# Side-chain swaps in a minibinder against a Fic family protein

The binder covers a loop and the neighboring helices on a Fic family protein from Conchiformibius steedae. This surface offers exposed backbone for hydrogen bonding and nonpolar patches bordered by charged residues. All structures and binding effects described here come from computation, not experiment.

Target sequence: MCRSDLTPPTLFNAAEQQYLHRLSQCLPLSVLLSSARNQEEIGMDFVYHSARLSGSRYDWHDTLTLLKNGRTAAKPFADAVMLLNLWRSYQYLLSCFDAKHTSIQDFIINSHALITQDLPPHQQDKPVSHHSAYPAAELNRLMTEEQKLHNPFDRALYCYNYLADGNRFPYTARHTTAFVLMNAGLFPCIFWADGSQDDVDSLGGDVKNNNPSNGRNAFIHAYKQTVARYEPKPAPECRRAA

Starting binder: MTEEEKEQARKAEILYRKLEEANGADEFSISLADKDAILSTKKYEFRIYRSPDGEIIVEAEKL

A model of the two together, with the target as the first chain:
């Protein structure tokens, strides 16, 4: 519809947007940025759960021991490399999320290169559905459509669904979602492996078939869980009058 | 060296480099298990072995 100053398209309805906005006020991005300890703890959750959702055999203790102490577990080589790559991509995210010269496209390309480094092309443990190589035309289309969305949660969900469609690039999708939110001044969303499998399966909807709103509930649940995990306990902004 | 042993050594080297990069120090443990040979370096023990699924597993311990 092209008839004038129409309302910008949305993926989340008004009540959902208002709820997500309220959640974001309970957990400001400064909680992540103000403390190296918080950056480490949040990064450990982000990387661990992302790997777990995609079939990593590293449990929480294995992941902490690998990332903090440099000790691998008696588990597949690719799982250890993937965790280290995800950690490096998380460090890249922290270095660039507010840089005026880092586009979403640049982030996707650079993050994906870090995530896939030194992994065998035949990663049997990762569900990968490729209809084509990483084609410039598809990335250009993502950038064109993402720019039409004004709400940062809409943009984040759209990017996730596009990149993870058919479980194609789930790791890059989760990192890109975090970039979109953090670039907008919002705390990133962690997608939790101990959530319901139905939530996980609903993410990465087929945006090519005009289902760009898939996974709204799963996203809201993940963000709510992120807030519950990390919101500051005595924060005046999140408390009613005592 | 057999092709399998060459592959295991290559994987140990990759993992060593990534651990060094991630932690900023060379105090890591990598065990080359299995076949189950434990390879010791100046700073690391490497263990790389094949799991029942047929995947290569690298165990590392700090010396």

The binder's first helix lays K11, I14, L15 and L19 against the target, while its K18 and E21 form salt bridges with target D118 and R88. Its fourth strand runs along the target loop around T72. Each step swaps binder residues in the parent, the best design so far.

## Step 1: L to A at position 15

Relative to the parent, this swap weakens the predicted interaction. In the helix, L15 rests on target T72, and with alanine no reliable binding position emerges. A methyl group is probably too short to fill the space, so L15 stays.

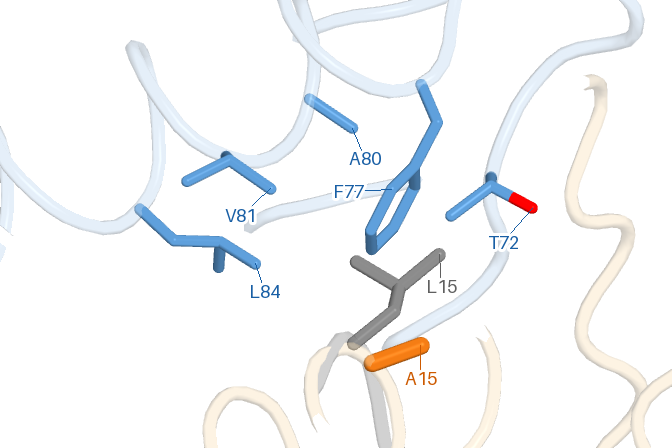
L to A at position 15, with the old side chain gray, the new one orange, and target residues including T72 and F77 blue. Here and below, any dashes link polar atoms that lie close in one sampled model; some don't hold up in repeat predictions, and the text doesn't count them.

## Step 2: Y to R at position 44, I to W at position 57

This pair seems to help predicted binding greatly. On the fourth strand, W57 keeps isoleucine's contacts with target A74 and K75, and its broad ring also reaches P76. On the third, R44 meets target R71 despite their like charges, where tyrosine had no steady partner. The added packing plausibly helps, though neither swap can be credited alone. Both carry forward.

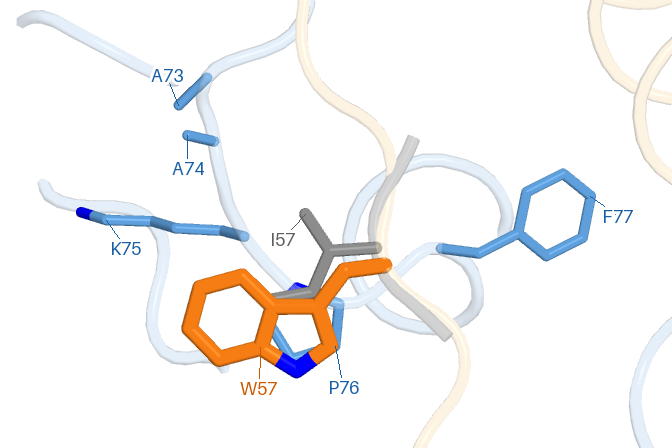
I to W at position 57, beside target A74, K75 and P76.

## Step 3: L to E at position 19

Predicted affinity is severely compromised. The helix's L19 lies against target G70 and L84, and the variant cannot be placed with confidence. Burying a carboxylate in this nonpolar spot is probably costly. The parent stands.

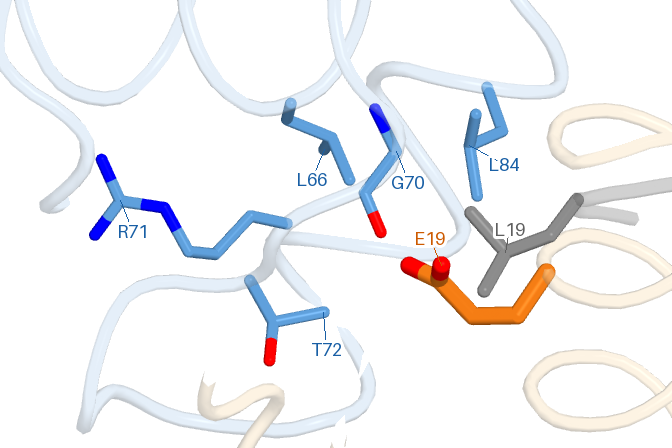
L to E at position 19, overlaid on the parent's pose near target G70 and L84.

## Step 4: S to D at position 51, V to A at position 58

Computed binding comes out weaker than the parent's. Position 51 has no lasting contact either way. A58 still touches target T72 and bonds to the K75 backbone, but binder R44 leaves target R71. These contacts identify no clear cause, and both swaps are dropped.

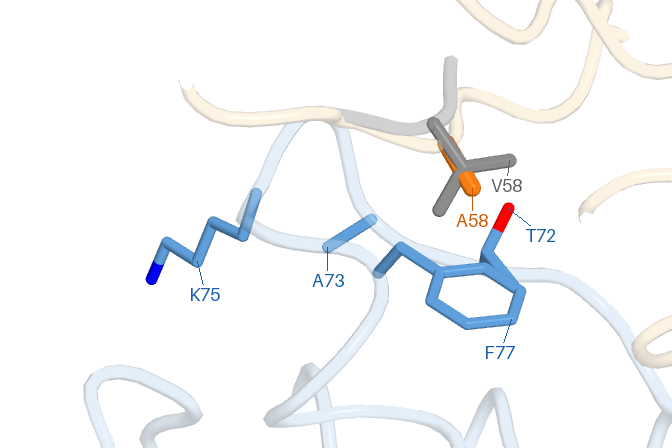
V to A at position 58, near target T72 and K75.

## Step 5: A to M at position 22

Following this swap, the modelled complex is more stable. Alanine only grazes target L84, whereas methionine extends from the helix to both L67 and L84. Its long, flexible side chain appears to fill unused hydrophobic space. M22 joins the parent.

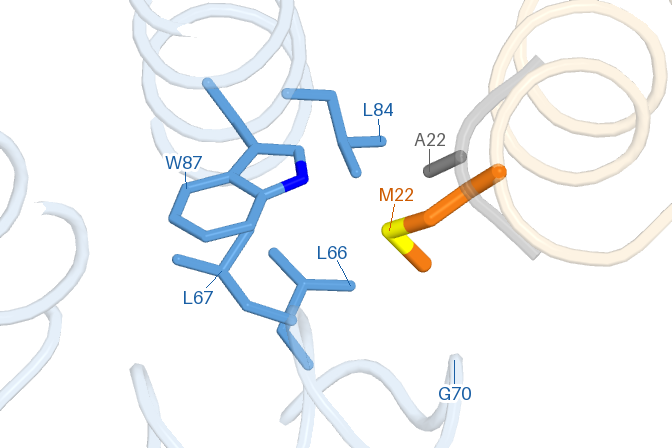
A to M at position 22, among target L67, L84 and W87.

## Step 6: V to A at position 58, A to I at position 60

Together these make the predicted interaction far weaker. In the parent, V58 contacts target T72 and F77, while A60 sits against target R71 and hydrogen-bonds through its backbone to T72. The variant finds no convincing pose, suggesting the strand no longer fits the loop. Neither swap is kept.

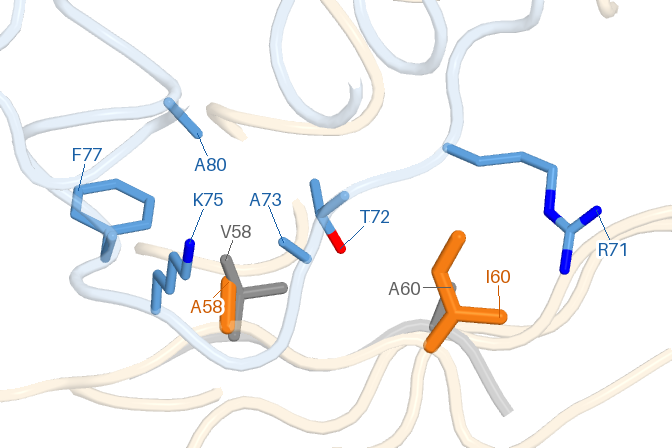
V to A at position 58 and A to I at position 60, with target R71, T72 and F77.

## Step 7: I to V at positions 38 and 56, V to A at position 58

These swaps seem to hurt predicted binding. Position 38 makes no steady contact. V56 keeps its backbone bond to target F77 but loses isoleucine's packing there, while A58 retains valine's partners. Trimming two side chains beside F77 may loosen the fit. The parent is unchanged.

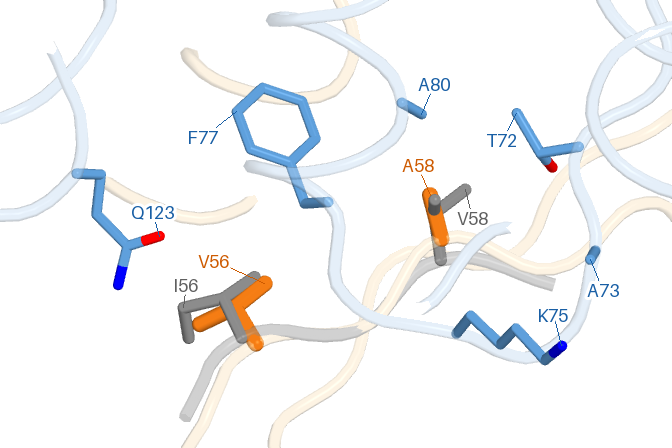
V to A at position 58 and I to V at position 56, near target K75 and F77.

## Step 8: D to E at position 26, K to L at position 62

Predicted affinity is essentially unaltered. Neither loop position holds the target in the parent, and L62 merely brushes target R71. Binder A60 loses a hydrogen bond to target T72 without evident cost. The parent stays.

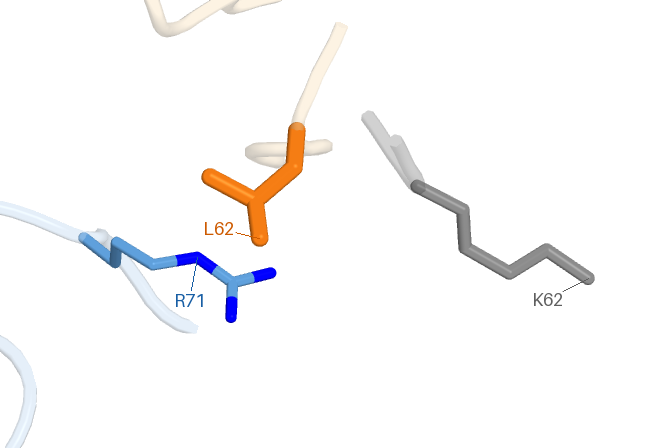
K to L at position 62 beside target R71, with the parent overlaid on the new pose.

## Step 9: A to I at position 60

Computed binding comes out far weaker, with no dependable pose. Alanine sits close to target R71 and T72, where branched isoleucine probably cannot fit. This swap is discarded, and it could by itself account for step 6.

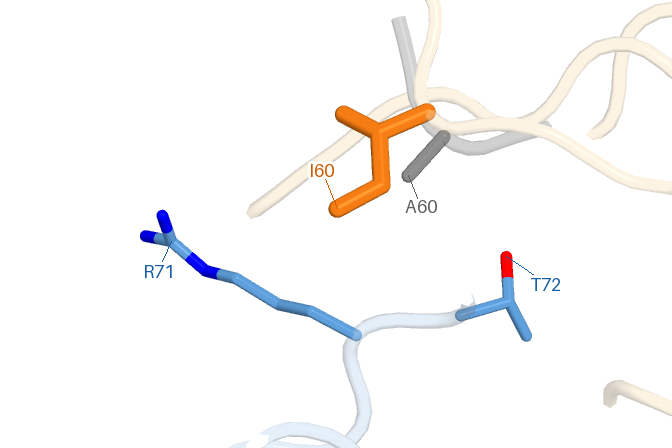
A to I at position 60, against target R71 and T72.

## Step 10: F to Y at position 46, E to S at position 55, A to R at position 60

The modelled complex is much less stable, and the binder shifts. Y46 loses phenylalanine's contact with target T72, S55 touches target A74 but forfeits the R57 salt bridge, and R60 loses alanine's hold on the loop. Any of these strand changes could contribute, and none is kept.

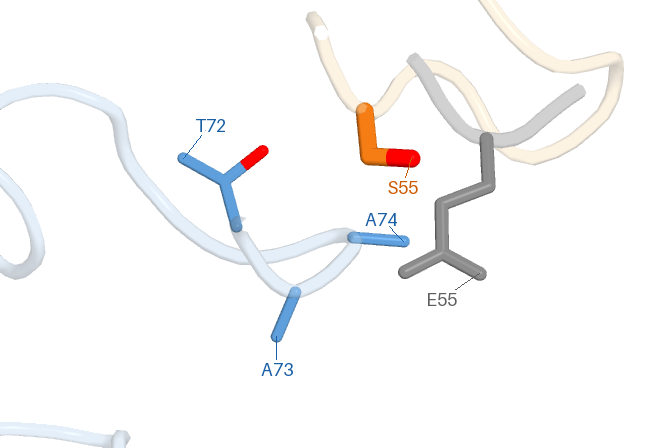
E to S at position 55 near target A74, with the parent overlaid on the new pose.

## Step 11: K to W at position 11, I to Y at position 56, V to T at position 58

These make the predicted interaction far weaker, leaving the pose uncertain. All three original side chains press on target F77. Two bulky rings and a polar hydroxyl may disrupt that cluster. The parent stands.

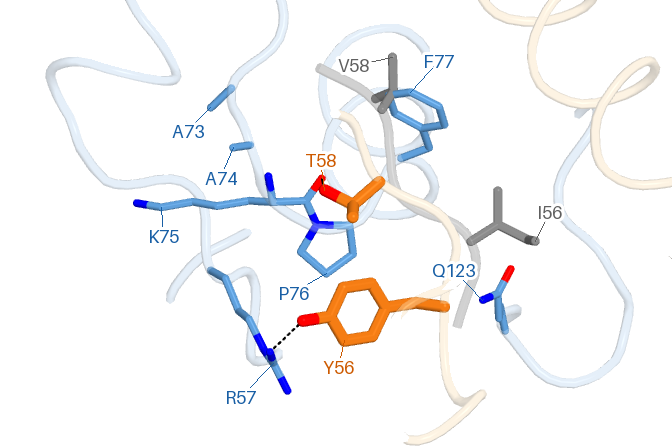
V to T at position 58 and I to Y at position 56, around target K75, P76 and F77.

## Step 12: K to N at position 18, W to Q at position 57, E to T at position 59

This trio seems to hurt predicted binding badly, and no trustworthy pose results. The parent's K18 bonds to target N85, Q117 and D118, a network that short, neutral asparagine probably cannot sustain. Packing by W57 and E59 around target A74 may also suffer. All three swaps are dropped.

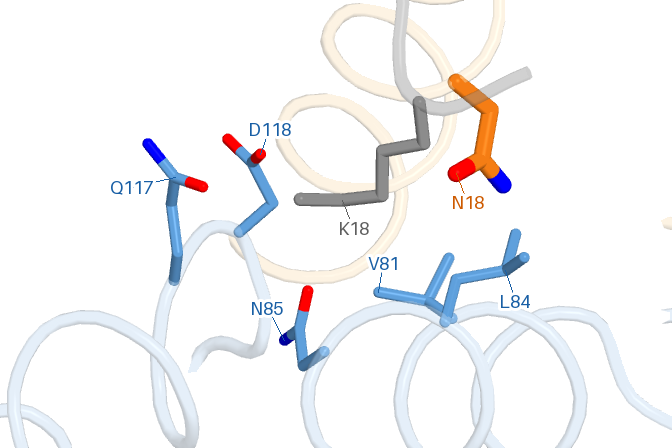
K to N at position 18, overlaid on the parent's pose near target N85, Q117 and D118.

## Step 13: N to S at position 23, F to T at position 46, E to F at position 55

Predicted affinity is heavily compromised, and the binder moves. The old residues skim target G70, rest on T72 and pair with R57, respectively. None of the replacements holds a steady contact, so lost packing and charge pairing are plausible causes. The parent remains.

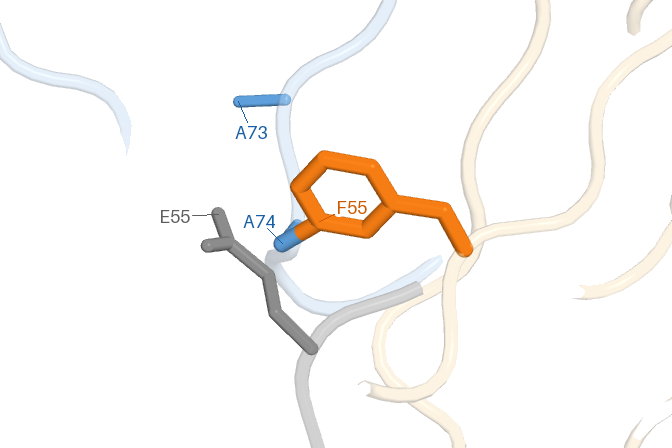
E to F at position 55 near target A73 and A74, with the parent overlaid on the new pose.

## Step 14: K to R at position 18, E to D at position 55

Computed binding comes out far weaker, although both charges are preserved. R18 still pairs with target D118, but loses the Q117 hydrogen bond and approaches positively charged R88. The shorter D55 loses the bridge to target R57. Reach and shape apparently matter alongside charge. Neither swap is kept.

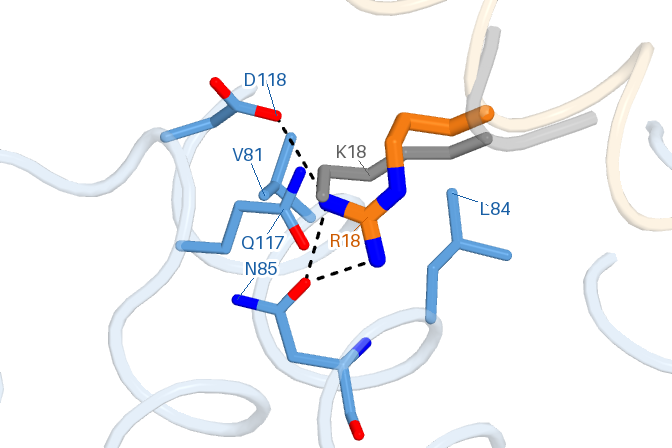
K to R at position 18, among target N85, Q117 and D118.

## Step 15: L to F at position 19, I to V at position 56, K to L at position 62

The modelled complex is more stable. F19 keeps the contacts with target G70 and L84 and adds L66. V56 still holds target F77, and L62 has no steady partner. The ring's wider nonpolar coverage is the likeliest explanation, though it is not tested alone. All three carry forward.

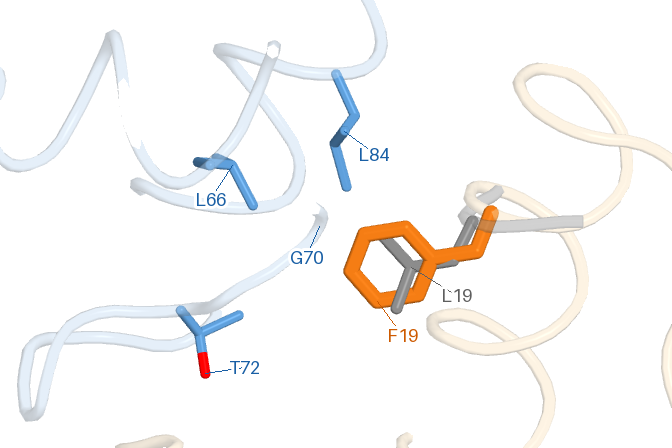
L to F at position 19, beside target L66, G70 and L84.

## Step 16: Q to L at position 8, N to F at position 23, V to A at position 58

Relative to the parent, these strengthen the predicted interaction. Where asparagine had no stable contact, the helix's F23 covers target K68, N69 and G70. Position 8 stays unengaged, and A58 keeps valine's partners while adding a backbone hydrogen bond to target T72. Since earlier combinations containing A58 fare worse, F23 may supply the gain, but it is not isolated. All three are kept.

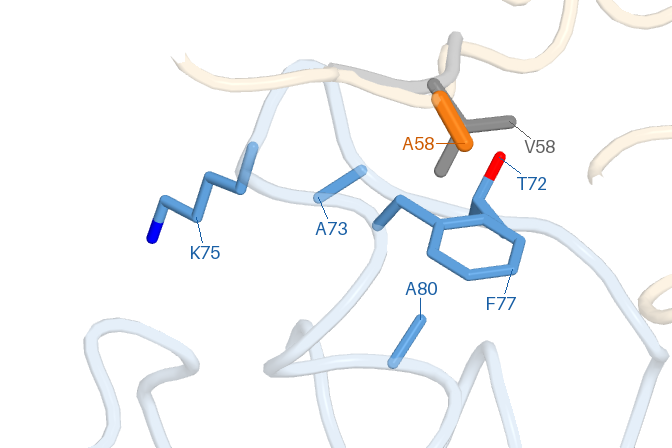
V to A at position 58, alongside target T72, K75 and F77.

## What this target wants from a binder

The design from step 16 is the best overall, with predicted binding far stronger than the starting binder's.

Final binder: MTEEEKELARKAEILYRKFEEMFGADEFSISLADKDAILSTKKREFRIYRSPDGEVWAEAELL

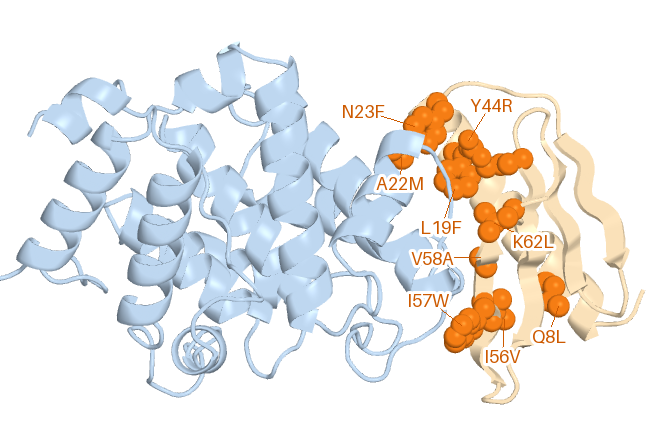
The final complex, with the target pale blue, the binder pale orange and the changed side chains as orange spheres.

On the binder's helix, the predictions favor large nonpolar side chains: L15 on target T72, and F19, M22 and F23 across target residues 66 to 70, L84 and W87. They also favor keeping K18 for its polar network around target D118.

On the fourth strand, they favor backbone pairing with the target loop, E55 reaching target R57, a broad ring at position 57 and little bulk at 60. Modest nonpolar residues at 56 and 58 suit target F77, with the preferred size apparently depending on context.

The predictions argue against shrinking L15, putting a negative charge at 19 or enlarging A60. With less certainty about the individual swaps, they also discourage replacing F46, crowding target F77, and exchanging K18 and E55 even for residues of the same charge.